Client: Which surface of the target does the binder cover?

Consultant: The target is a hemerythrin domain-containing protein from Streptomyces. The binder, a 66-residue minibinder, lays its second helix along a largely helical surface where hydrophobic side chains mix with charged ones. All structures and binding effects here are computed, and none has been tested experimentally.

Client: These are the sequences.

Target: MGHPYRLRPFRILRSAAADRAAALREFSALLVAHSEVEEDEVHPALRRYQNVDGDDVEHGVHEHEEADEALLALLEVKDARSEEWEEKLEALVTAVNHHVDEEERPLLNDTRENVADGRRAELGKAFREARAKHLDADCGSVDHVRELVG

Starting binder: EEEEEEEEIEELLENFDKFSPLEKYFILFNIFVKITVFFLRGKMTPRMRKIKARFRKKEYKFLSSQ

Backbone model:
């Protein structure tokens, strides 16, 4: 079955309200899939190495929780043209930029420094397969994100 | 600042093919987030539009090869 999610390019639409809602749905799916696969595949692989800073892994999980909370808050705003939507968007952007800039780089460096080339290839394959599974399950839906936040 | 982010993205795209598949997923996510932020803040300059186009080509080629 040719699945559109595996070939789905990131789409950044026009800034009209409908375009924003569609862009947010795509962003939500990719953010959640990426974060979940990090926790499911990358974090366990890194915990096996004595050189890996456990704080890097735990801090990444905390940043995912903050991003999920900001994401849910935005997903629940009905009117994408409202000032509330803009305010929640900025909160989400802040949380996600913080995670990307301050947590993923150390995590990727830890993977490169500690995980051998063959193991990194295996991890990449597991990442690809898990990412596709999450995307196929509509992991960015508001219902699923609400479950992640609790 | 924005110029430093644009330069960082351009360097990542220039070197994209040299990364492992795992690294490519992280890099694509990283760049996607940054481009989305530029878009949603209304800061899609001509330079950023070229970056987005280049990103979409790398993304498509990589994802279709998986």

What does N30→S do to the starting binder?

Consultant: It is expected to enhance affinity, so this candidate becomes the working design. Asparagine rests against the target's V100, while serine only grazes it. The binder shifts, leaving the target's P9 and F10 and gaining a salt bridge from its R56 to the target's E26. The smaller side chain may allow a better seating.

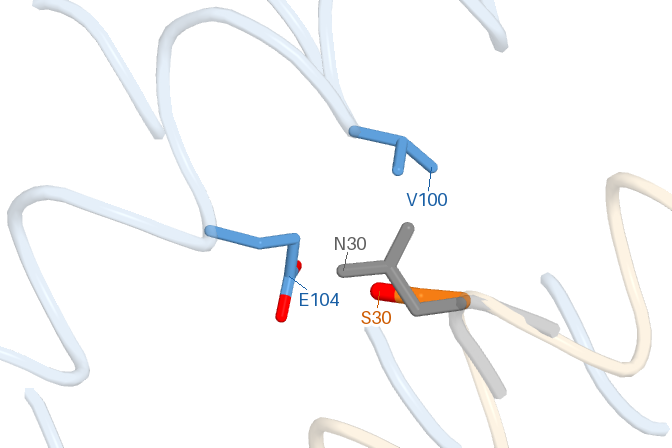
N30→S near the target's V100 and E104, with the old side chain gray, the new one orange and target residues blue. Here and below, any dashes link polar atoms that lie close in one sampled model; a bond that most other predictions lack is treated as absent in the text.

Client: What about E23→Q/F29→K/L40→M?

Consultant: Predicted binding is greatly reduced. Glutamine loses the salt bridge to the target's R112. Lysine gives up the target's L31 but pairs with E38 and E104, and methionine trades R20 for A23, L24 and F27. The binder shifts again. The new charge pairs apparently fail to cover the losses, though no single change can be blamed.

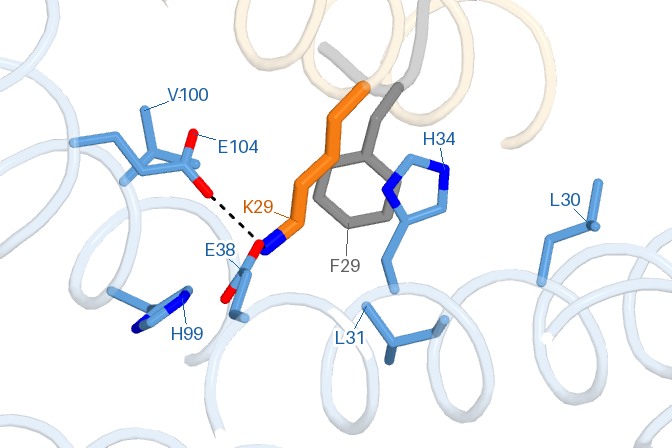
F29→K beside the target's L31, H34, E38 and E104.

Client: And R41→F, on the binder's second helix?

Consultant: That is expected to reduce affinity. Phenylalanine reaches the target's L89 and V93, but the salt bridge to E90 goes, as does the one from the binder's R56. Charge pairing seems more useful here than extra hydrophobic contact.

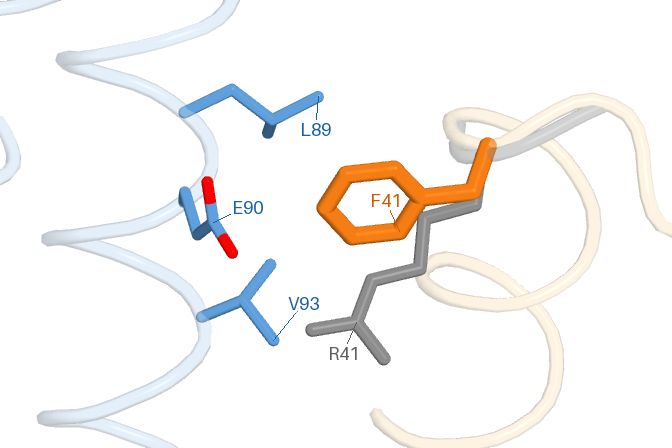
R41→F with the target's L89, E90 and V93.

Client: How does F29→K fare alone?

Consultant: Predicted binding falls sharply. Phenylalanine lies against the target's L31, H34 and E104; with lysine, the binder has no reliable placement. This site probably needs a nonpolar ring despite the acids nearby, and the change could account for the earlier triple candidate's result.

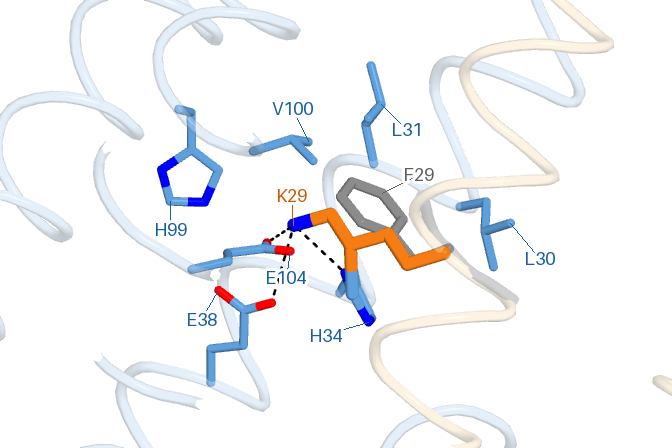
F29→K among the target's L30, L31, H34 and E104.

Client: What happens with Y25→K?

Consultant: A large loss of affinity is expected. Tyrosine sits against the target's F127, R128 and R131, whereas lysine leaves the binding arrangement uncertain. It likely costs both by removing a flat packing surface and by putting positive charge beside arginines.

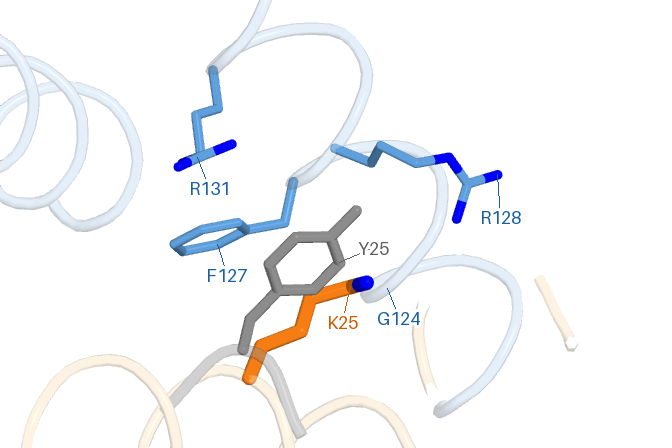
Y25→K near the target's F127, R128 and R131.

Client: Take L22→H/F26→M/K34→E together.

Consultant: Predicted binding is much reduced. Histidine keeps most of leucine's neighbors but is more polar. Methionine touches the target's E104 instead of H34, V42, L107 and L108, and glutamate forfeits the salt bridge to D101. Any of these could contribute.

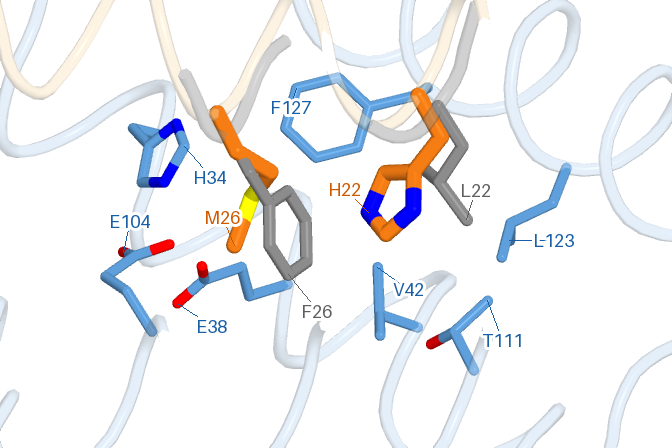
L22→H/F26→M with the target's H34, V42, E104, L123 and F127.

Client: What does F29→W give?

Consultant: It is expected to reduce affinity. Tryptophan adds the target's F10 and L30 and a hydrogen bond to H34, but leaves E104. The binder's L22, E23 and Y25 each lose a contact too, suggesting that the larger ring disturbs the helix's fit.

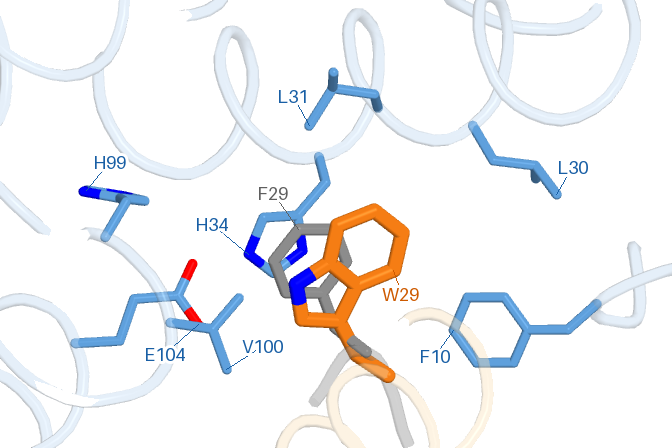
F29→W against the target's F10, L30, L31 and H34.

Client: And Y25→F/V33→I/R41→N?

Consultant: Predicted binding is reduced. Phenylalanine keeps tyrosine's partners, isoleucine loses the target's V100, and asparagine cannot sustain the salt bridge to E90. Both replacements of the binder's R41 thus accompany a decline, although this one isn't isolated.

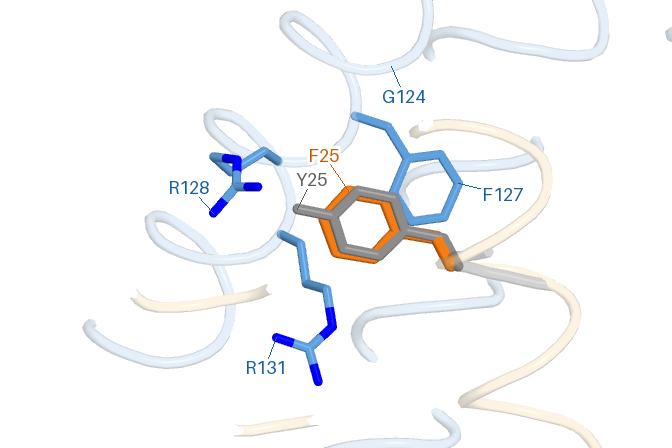
Y25→F beside the target's F127, R128 and R131.

Client: How about E23→R/F26→L/R56→K?

Consultant: Affinity is expected to drop steeply. Arginine puts a like charge beside the target's R112, where glutamate forms a salt bridge. Leucine keeps the target's L108 and finds F127 but loses H34, V42 and L107, while lysine lets go of E26. Both charge pairing and packing appear to suffer.

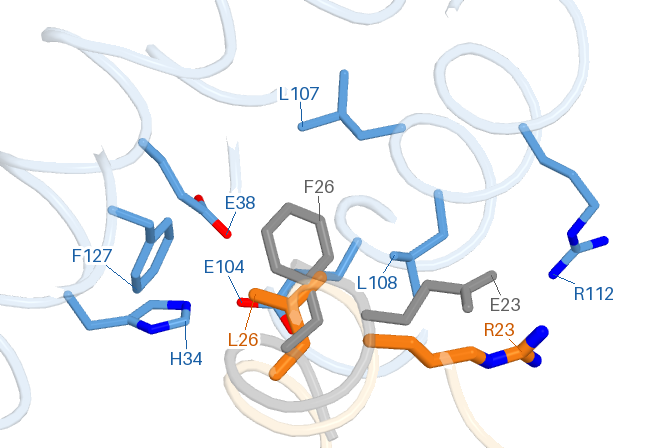
F26→L/E23→R near the target's H34, L107, L108 and R112.

Client: What comes of F26→Y?

Consultant: Predicted binding is greatly improved, and the working design now carries N30→S/F26→Y. The ring stays against the target's H34 and L108, exchanging V42 and L107 for E38, E104 and F127. It also hydrogen-bonds to E38. Tyrosine plausibly suits this mixed site because it preserves aromatic packing while offering the acid a hydroxyl.

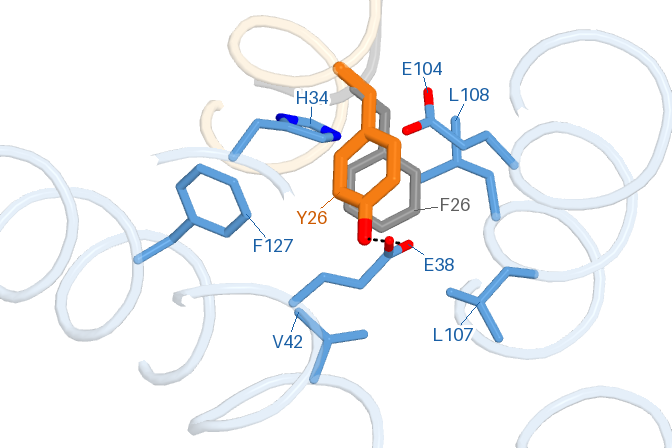
F26→Y among the target's H34, E38, E104, L108 and F127.

Client: What about Y26→K/F29→T/F32→R?

Consultant: Predicted binding is severely reduced, and no dependable complex emerges. The candidate removes the rings facing the target's H34 and L31, along with the one at 32, which covers the target's E26, F27 and L30. Polar side chains probably cannot replace that much packing.

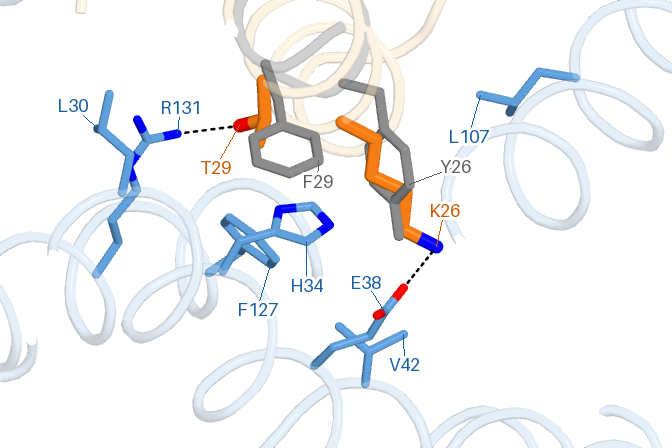
Y26→K/F29→T near the target's L30, H34, E38 and F127.

Client: And E8→Y/V37→A/L63→F?

Consultant: These are expected to reduce affinity. Position 8 goes from no stable contact to brushing the target's R105, and alanine still meets V93. Phenylalanine, in the third helix, settles against R128 and R131, where leucine only skims R131. Elsewhere the binder's Y26 and Q66 lose contacts while P21 and L22 gain some, so the contacts offer no clear explanation.

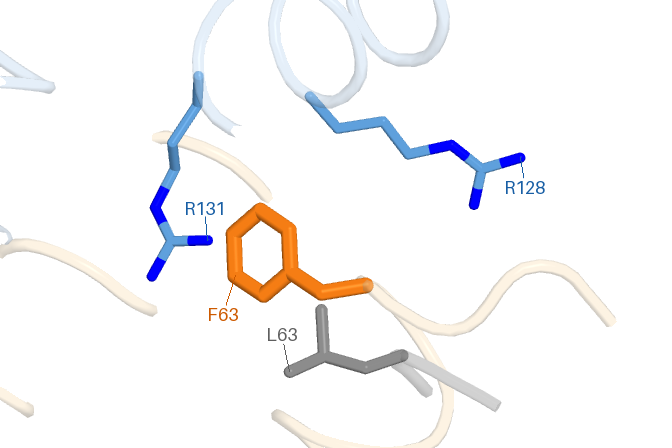
L63→F beside the target's R128 and R131.

Client: What is the effect of L22→F?

Consultant: Predicted binding drops markedly. Leucine touches the target's L123 and F127, and phenylalanine adds V42, L108, T111 and G124. The added contacts don't explain a loss, but a ring may crowd this spot, which would also fit the histidine candidate.

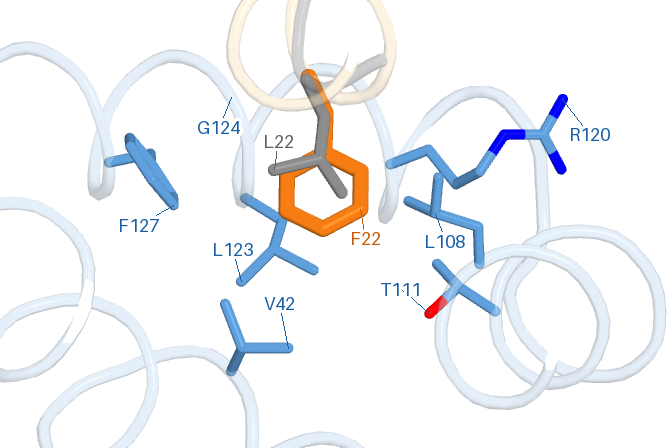
L22→F among the target's V42, L108, T111, L123 and F127.

Client: How does F32→Y turn out?

Consultant: It is expected to reduce affinity greatly. The ring keeps the target's F27 and L30 but loses E26, while the binder's K34 regains its salt bridge to D101. Such modest differences hardly explain the size of the effect; the hydroxyl may be awkward to accommodate.

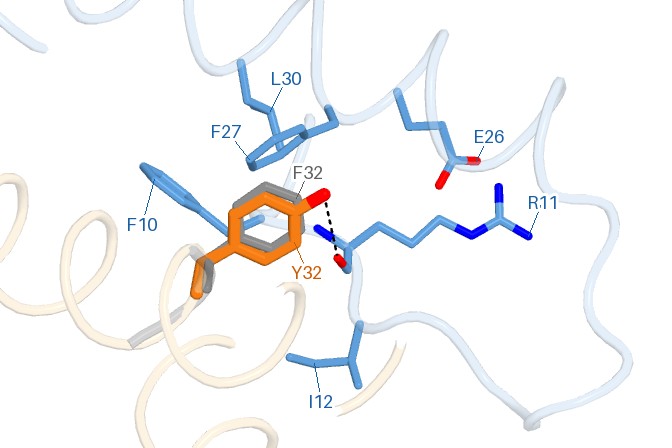
F32→Y with the target's E26, F27 and L30.

Client: And V33→E?

Consultant: Predicted binding is strongly reduced. Glutamate has the same neighbors as valine, the target's F27 and V96. Both are hydrophobic, so the likely cost is taking a charge out of water without giving it a partner.

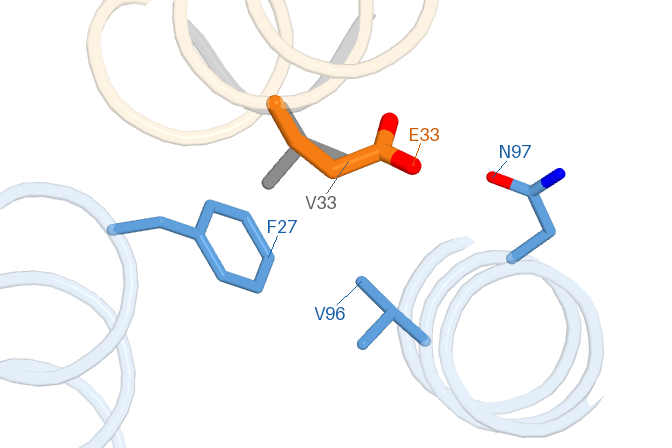
V33→E against the target's F27 and V96.

Client: What about L40→F?

Consultant: Predicted binding is essentially unchanged, and the working design keeps leucine. Both residues touch the target's W85 and L89 and make a backbone hydrogen bond to R20. Phenylalanine trades packing against R20 for A23 and L24, so the site appears to tolerate either hydrophobic shape.

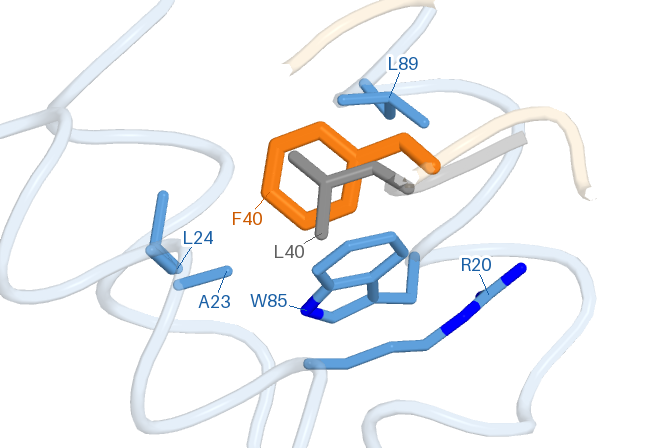
L40→F near the target's R20, A23, L24, W85 and L89.

Client: How does Y25→W/F39→R/K61→E do?

Consultant: It is expected to enhance affinity, and all three changes enter the working design. Tryptophan retains the target's F127, R128 and R131 and adds a hydrogen bond to the G124 backbone. Where phenylalanine merely rests against the target's D19 and A23, arginine forms salt bridges with D19 and E26. Position 61 has no lasting contact either way. The new polar interactions are plausible contributors, but their shares can't be separated.

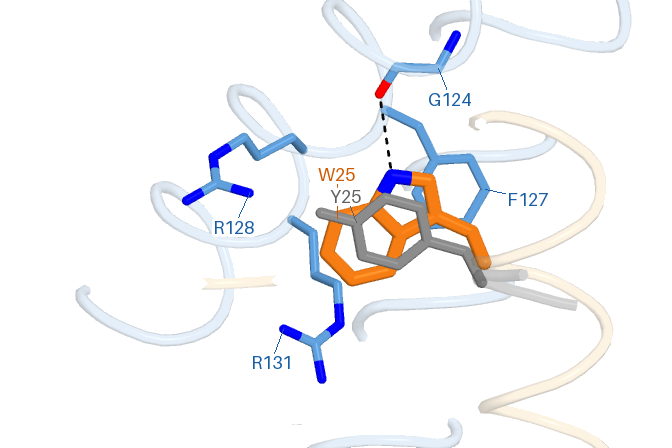
Y25→W with the target's G124, F127, R128 and R131.

Client: And F32→Y in this working design?

Consultant: Predicted binding is reduced. Tyrosine keeps phenylalanine's contacts and adds hydrogen bonds to the backbone of the target's E26 and F27, but the binder's R39 loses its salt bridge to D19. In both backgrounds, fitting the hydroxyl seems to cost more than it returns.

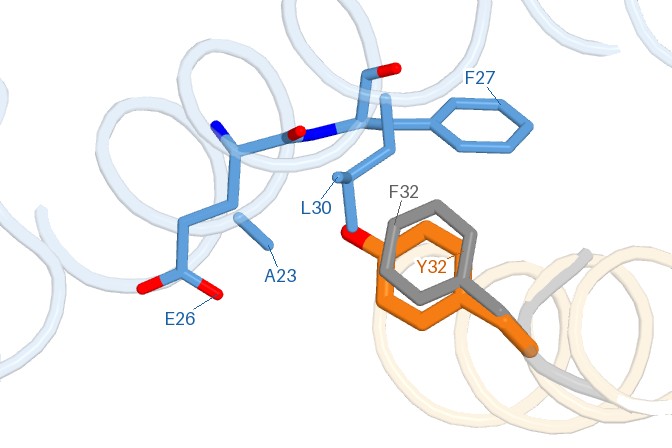
F32→Y beside the target's A23, E26, F27 and L30.

Client: Which design is best overall?

Consultant: The one carrying Y25→W/F26→Y/N30→S/F39→R/K61→E. Its predicted binding is far better than the starting binder's, and its interface is modeled with confidence.

Final binder: EEEEEEEEIEELLENFDKFSPLEKWYILFSIFVKITVFRLRGKMTPRMRKIKARFRKKEYEFLSSQ

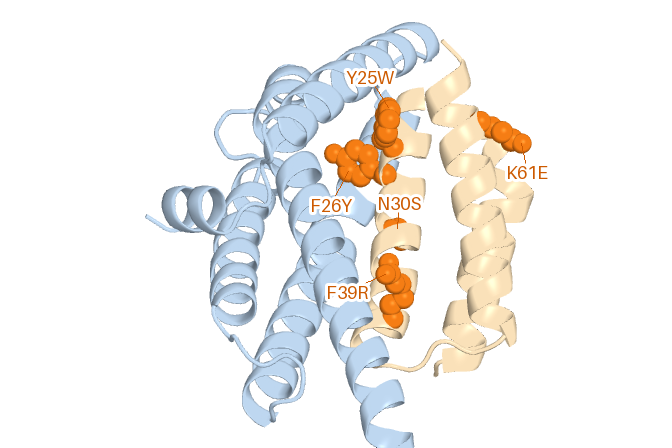
The whole final complex, with the target pale blue, the binder pale orange and side chains that differ from the start as orange spheres.

Client: So what does this target want from a binder?

Consultant: The predictions favor a row of aromatic side chains on the second helix, each matched to its site. Binder position 26 does best with tyrosine reaching the target's E38, while 29 and 32 prefer phenylalanine, near the target's L31 and F27 respectively. Position 25 suits a ring against the target's F127 and neighboring arginines, with tryptophan supported only in combination.

Around that row, they favor leucine at 22, a small serine at 30, valine at 33, and leucine or phenylalanine at 40. Arginine at 41 pairs usefully with the target's E90. Arginines at 39 and 56 near the target's D19 and E26, and glutamate at 23 near R112, also look suitable, though their evidence comes from combined changes.

They argue against charges at 25, 29 and 33, extra bulk at 22 and 29, and a hydroxyl at 32. Additional contacts or hydrogen bonds alone don't ensure better predicted binding.